Mutational analysis of a minibinder against a PRELI/MSF1-like protein

The target was a PRELI/MSF1-like protein from Emericellopsis, possibly a single domain of it.

Target sequence: MKVFSNAVTYNYSWDEVSSANWQKYGPWNNKSEHVIAVDTLSRSVDPATGVLRTERLICCKQSAPEWIKSICGKVDESYVYEASYVDPSNKTLTMVSQNLTWSNLVSVQEECVYSPLSEGETLFSQSARITALCGGWQRIRNSIEDTLVTRFHENSIRGREGFERVLEMSRKVFAEEKERLQREQMIAA

Starting binder sequence: MEIEVTDDGTVIVTLDDASPEAIAEALRVIDRELRRIGIEPSWRRLYQQYFLEDAQNGRARFEVRRR

This is the structural model for those sequences.
Amino acid sequence: MKVFSNAVTYNYSWDEVSSANWQKYGPWNNKSEHVIAVDTLSRSVDPATGVLRTERLICCKQSAPEWIKSICGKVDESYVYEASYVDPSNKTLTMVSQNLTWSNLVSVQEECVYSPLSEGETLFSQSARITALCGGWQRIRNSIEDTLVTRFHENSIRGREGFERVLEMSRKVFAEEKERLQREQMIAA
Amino acid sequence: MEIEVTDDGTVIVTLDDASPEAIAEALRVIDRELRRIGIEPSWRRLYQQYFLEDAQNGRARFEVRRR
């Protein structure tokens, strides 16, 4: 098993991040082209905690190296299950995911948390556990795990860049909407 | 638009290919259910925004579970 960990600070409030998060797979994100489809399966609110749980099925282009595909099987697409939690009491957005494609050969479990760091700053914490389960030699299993950790690091950079653009566009749209409403209030007054 | 109440009291709001009028009604129902379980206004607006985004993408399903 190998572990990837990362932490990033966004200069956006948690309210901005939580509002923009749905748009992270949308057209504003020019770094999400590997994501082919996102299906939101359910949204459910726990009445005791107020936590909003969302289940998604995410389909991505398979980007694994050919030597890994030769071991695990050739597929053009990979599927990931994601459960996300918006928690009002703790003011957090948590996403937990597990690969479905090749799940009997490699396990990739990821957890991401957005939490407030300060009034205008949000902490993004990311960890992933990668375990090669396929038979054969331990050297091959270690090589699969090392390769996937490297890809997580590369993807974390792209993910940050993409979500930063979503946040920038979201802030611009909210600013324009606020100005429009103020003008309409002045006209009505 | 469909509103379903399950045997355990869970309220489910479902939209497919919804008109603006149906979306507005669904948001009103969701707000009512969130008020019933004590969710504060800022959080109700956020949850309604998520539902609205789903509806604009063609299909939305939102559940408020029983206490």

All structures and binding outcomes described here were predicted from models of the binder–target complex, and none was measured.

Predicted affinity following V64L, in the binder's third strand, turned out far lower. The original valine only grazed target V45, and the leucine variant could not be placed reliably on the target. So marginal a contact did not explain the loss.

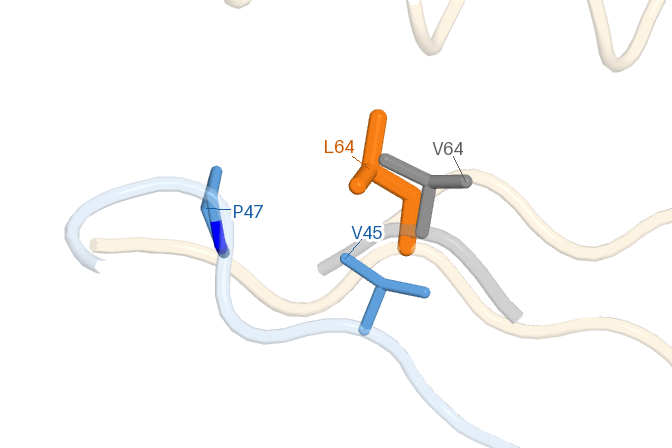
V64L near target V45 and P47, with the old side chain in gray, the new one in orange and target residues in blue. The close-ups each come from a single predicted structure, whose polar contacts are dashed; the discussion ignores those that don't recur across predictions.

V64M amounted to a large downgrade in predicted binding. Methionine likewise gave no dependable complex. Both replacements were longer than valine and lacked its β-branch, suggesting that a compact, strand-favoring residue mattered here for the binder's own structure.

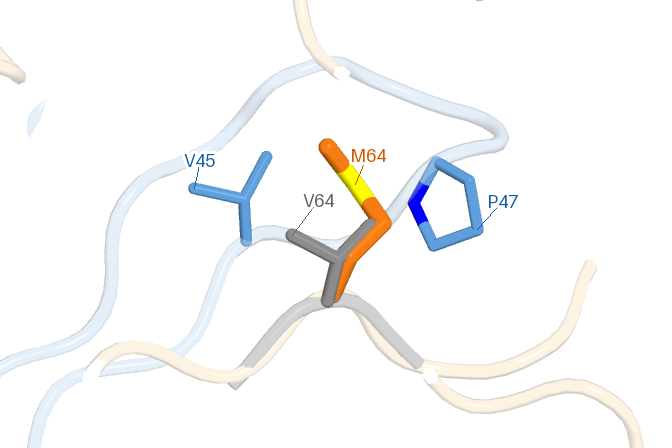
V64M near target V45 and P47.

Given F62A+R66S, the variant was expected to fall far short of the parent. F62, in the third strand, had rested against target R43, V45 and L52, whereas loop residue R66 had only brushed target P47. No clear binding mode remained. Loss of the ring's nonpolar surface was a plausible cause, but the mutations were not separated.

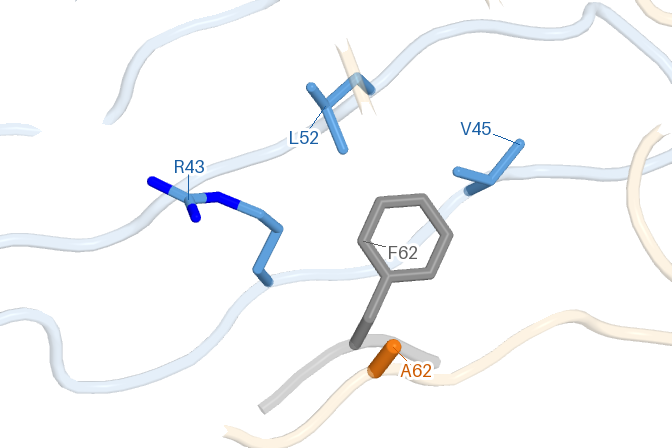
F62A beside target R43, V45 and L52.

With R65P, engagement of the target likely intensified, and this variant became the parent. In the binder's C-terminal loop, R65 had hydrogen-bonded to target S44 and the V45 backbone, formed a salt bridge with D46, and packed against D46 and P47. Proline kept only the P47 contact. Elsewhere, binder I39 shifted from target G50 to V45, binder R61 reached target S42, and binder Y47 lost its hydrogen bond to the target V86 backbone. Proline's rigidity may have steadied the end of the strand enough to outweigh the lost polar interactions.

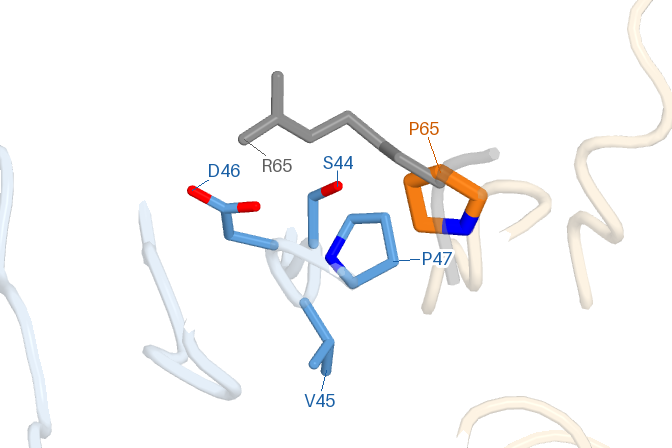
R65P alongside target S44, V45, D46 and P47.

Adding Y50V made modeled binding much weaker. From the binder's second helix, Y50 had hydrogen-bonded to the target S18 backbone and contacted target W22, R43, L52 and V86. The variant had no well-defined placement, probably because valine lacked both the reach and the hydroxyl to span this site.

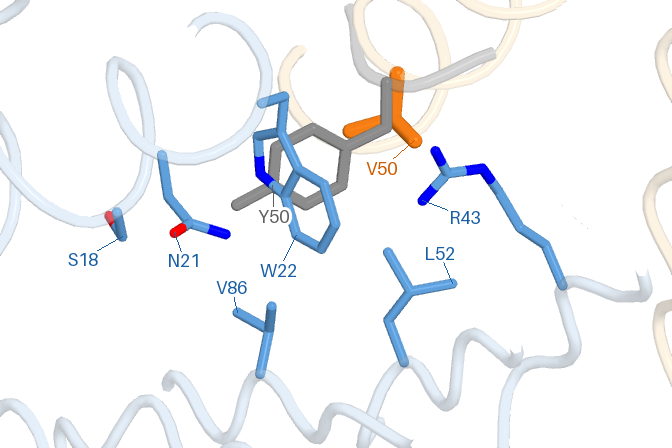
Y50V among target S18, W22, R43, L52 and V86.

Computed affinity after T6L+I37R was much lower. T6, in the first strand, had no consistent target contact, while I37, in the first helix, lay against target V45 and P47. The docking of the variant was uncertain. A charged arginine seemed ill suited to that nonpolar patch, although T6L could also have contributed.

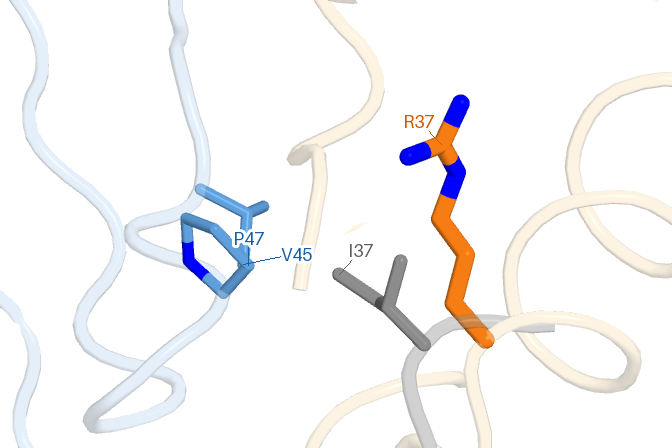
I37R, superimposed on the parent's pose, near target V45 and P47.

P65M represented a major downgrade in expected binding. Methionine retained the contact with target P47, added one with D46 and restored the backbone hydrogen bond to V45, while binder I39 and R61 lost their contacts with target V45 and S42. The extra local interactions brought no net benefit, consistent with proline acting through backbone shape.

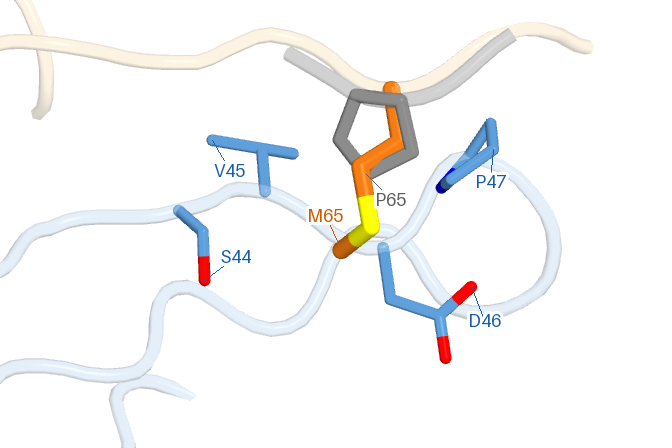
P65M alongside target S44, V45, D46 and P47.

The E53G variant was predicted to bind far less well than the parent. E53, in the second helix, had leaned on target W22, and with glycine the complex was poorly defined. Besides removing that contact, glycine may have destabilized the helix.

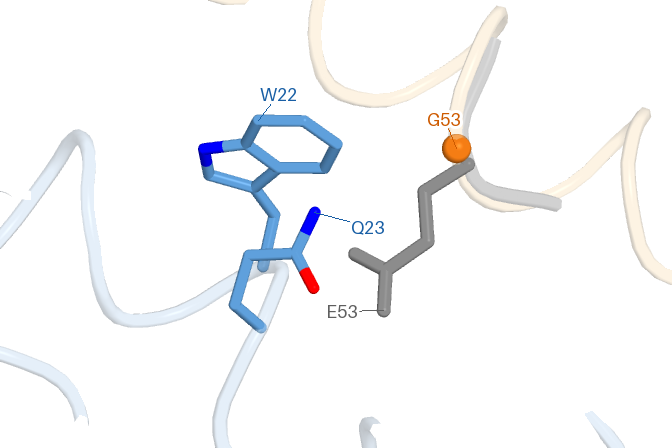
E53G, superimposed on the parent's pose, near target W22 and Q23.

Engagement of the target likely strengthened with W43F, which was carried forward. In the parent's second helix, W43 lay against target loop residues P88 and S89. Phenylalanine contacted target W14, V86 and P88, suggesting that the smaller ring settled more readily into this hydrophobic cluster. Binder Y47 regained its hydrogen bond to the target V86 backbone, binder Q49 gained one to the target S19 backbone, and binder I39 returned from target V45 to G50. Binder Y50 and R61 lost contact with target V86 and S42, respectively.

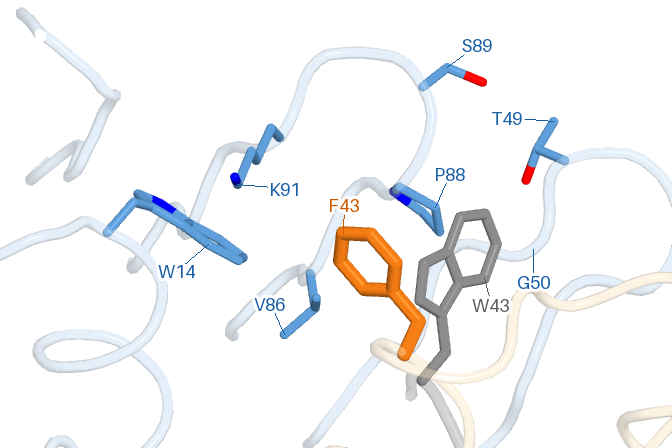
W43F among target W14, V86, P88 and S89.

Introducing Y50E weakened predicted binding sharply. Tyrosine had hydrogen-bonded to the target S18 backbone and packed against target R43 and L52. Glutamate instead formed salt bridges with target R43 and R56, and its backbone hydrogen-bonded to R43. Binder D54 gained a hydrogen bond to target T40, and binder Q49 lost one to target S19. Together with Y50V, this suggested that neither charge pairing nor a small hydrophobe could replace the hydroxyl-bearing ring.

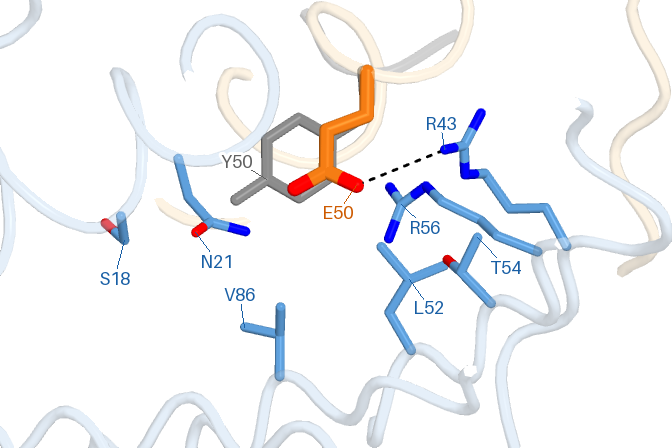
Y50E among target S18, R43, L52 and R56.

Modeled affinity following D54L came out far lower. D54, in the second helix, had formed a salt bridge with target R43, and the leucine variant found no convincing position on the target. This site appeared to need a negative charge facing the arginine.

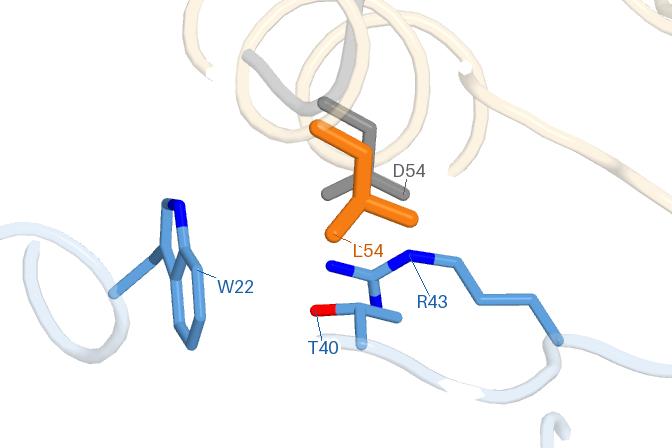
D54L, superimposed on the parent's pose, near target T40 and R43.

E63N was a downgrade for predicted binding. In the third strand, both residues made backbone-to-backbone hydrogen bonds with target R43 and V45 and touched target S44. The unchanged contacts offered no explanation, though asparagine's lower strand propensity or lack of charge might have played a part.

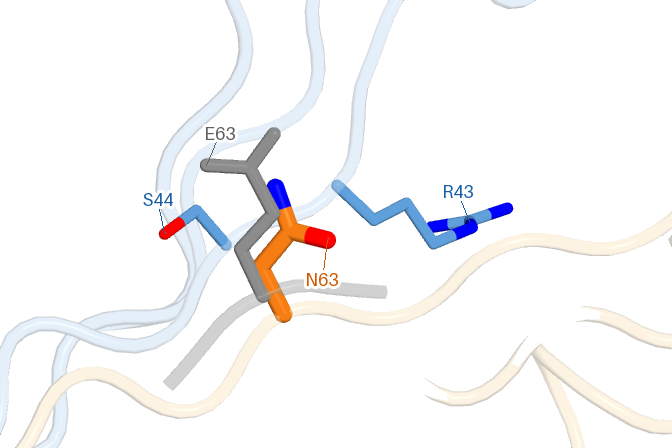
E63N beside target R43 and S44.

With E53Y+P65E, the variant was expected to trail the parent by a wide margin. In this parent, E53 hydrogen-bonded to target Q23 and P65 rested on target P47. The variant yielded no reliable complex. Other substitutions at each position had already been unfavorable, so either mutation could have been responsible.

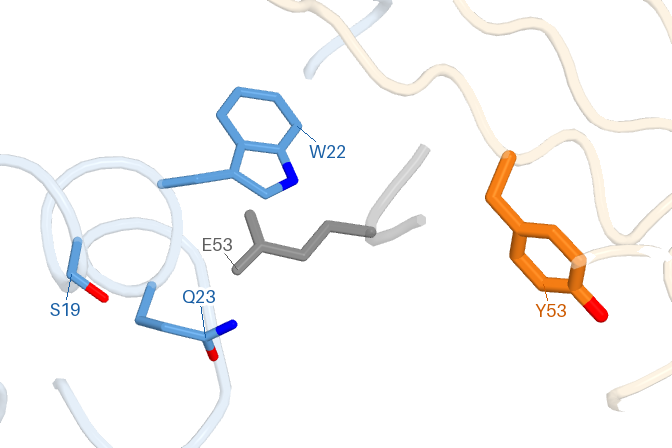
E53Y, superimposed on the parent's pose, near target S19, W22 and Q23.

The F62Q variant's engagement with the target likely faded substantially. Phenylalanine had covered target R43, V45 and L52, and with glutamine the binding mode was unresolved. A polar amide was probably a poor match for this largely nonpolar surface.

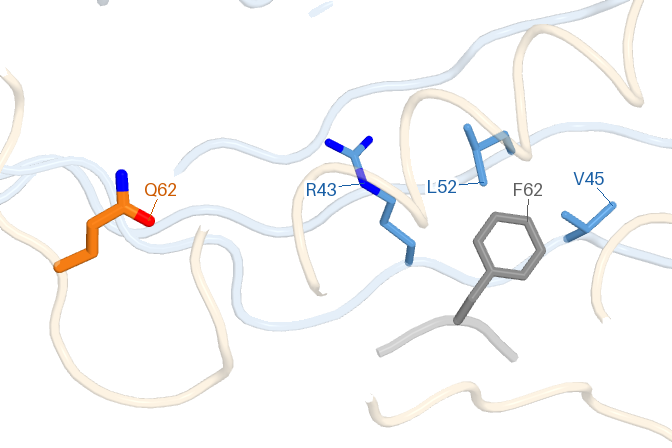
F62Q, superimposed on the parent's pose, beside target R43, V45 and L52.

Adding D16E+F62I made predicted binding tighter, and both mutations were kept. Position 16, in the second strand, had no persistent target contact before or after. I62 retained phenylalanine's contact with target R43 but not those with V45 and L52. Meanwhile, the binder Y50 backbone gained a hydrogen bond to target R43, and binder D54 gained a hydrogen bond to target T40 and a salt bridge with target R56. A smaller but still hydrophobic residue may have let the second helix settle against these polar partners, although neither mutation was tested alone.

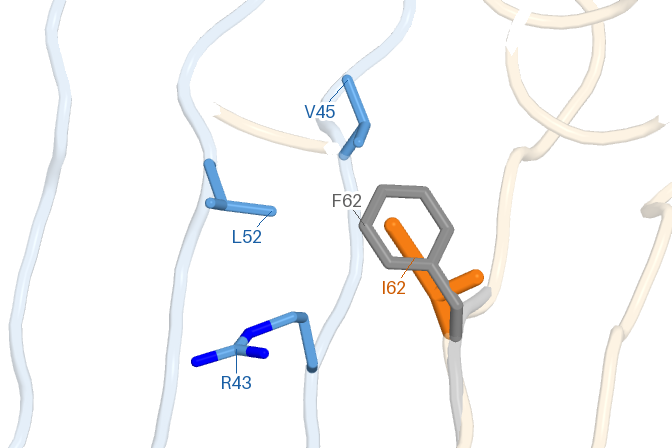
F62I beside target R43, V45 and L52.

Predicted affinity after P65D was much lower. Aspartate still touched target P47 and recovered the backbone hydrogen bond to target V45, but binder I37 and Y50 lost their packing against target V45 and S18. Arginine, methionine and aspartate had all made that hydrogen bond and all fared worse than proline, again pointing to conformational restraint.

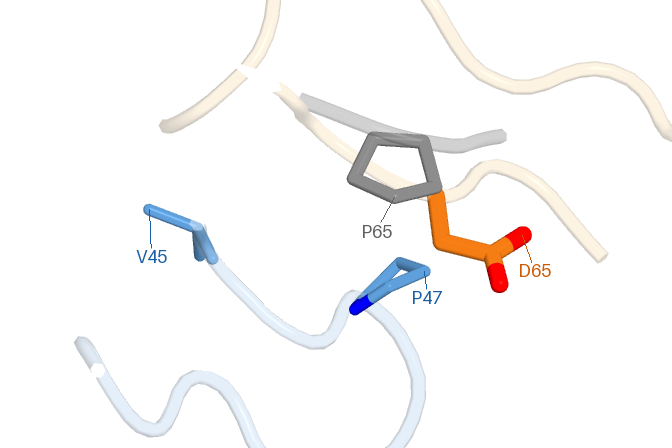
P65D near target V45 and P47.

I37N proved a severe downgrade in modeled binding. Isoleucine had lain against target V45 and P47, whereas asparagine made no lasting contact. Binder P65 picked up target V45, but the second helix lost the Q49 hydrogen bond to the target S19 backbone, the Y50 packing against target S18 and the E53 hydrogen bond to target Q23. A hydrophobic residue at 37 thus seemed to help seat the whole binder.

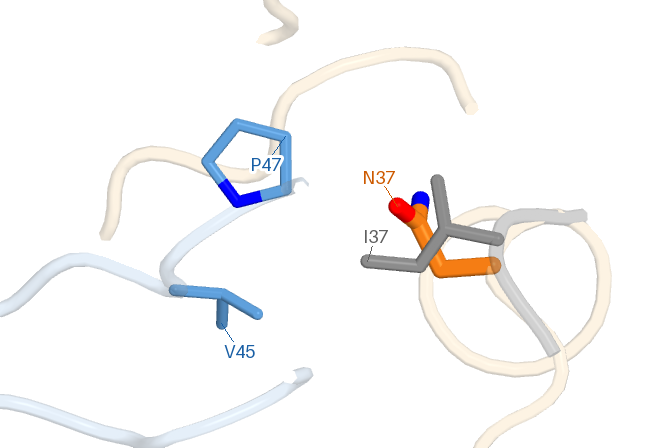
I37N near target V45 and P47.

Given Q49F, the variant was predicted to fall far below the parent. Q49, in the second helix, had packed against target S19 and hydrogen-bonded to both its side chain and its backbone. The variant could not be positioned with confidence, plausibly because a bulky ring could not supply those bonds.

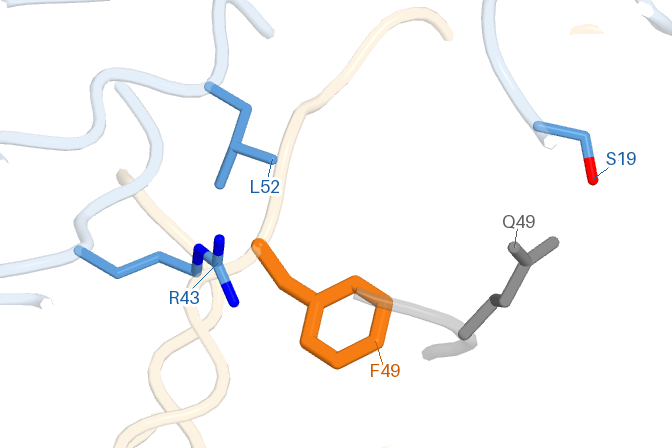
Q49F, superimposed on the parent's pose, near target S19, R43 and L52.

The best design overall carried D16E+W43F+F62I+R65P. It had a confidently modeled interface and was predicted to bind far better than the starting binder.

Final binder sequence: MEIEVTDDGTVIVTLEDASPEAIAEALRVIDRELRRIGIEPSFRRLYQQYFLEDAQNGRARIEVPRR

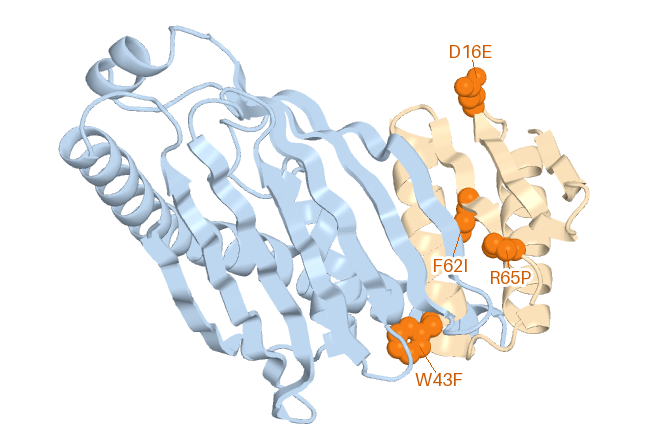
The final complex, with the target in pale blue, the binder in pale orange and the side chains that differ from the start as orange spheres.

For this target, the predictions favored a second helix that was hydrophobic at one end and polar at the other. Binder F43 met target W14, V86 and P88, and was preferred to tryptophan. The unmutated L46 and Y47 extended this surface over target W14, S18, V45, L52 and V86. Further along, the models favored tyrosine at 50 against target S18, W22 and L52, hydrogen-bonding side chains at 49 and 53 for target S19 and Q23, and an acidic residue at 54 for target R43 and R56.

Around target R43 to P47, the predictions favored backbone strand pairing through E63, hydrophobic residues at 37 and 62, valine at 64 and proline at 65. They disfavored polar residues at 37 or 62, nonpolar replacements at 49 or 54, valine or glutamate at 50, glycine at 53, asparagine at 63 and longer side chains at 64. At positions 50 and 65, additional salt bridges or hydrogen bonds did not by themselves improve predicted binding.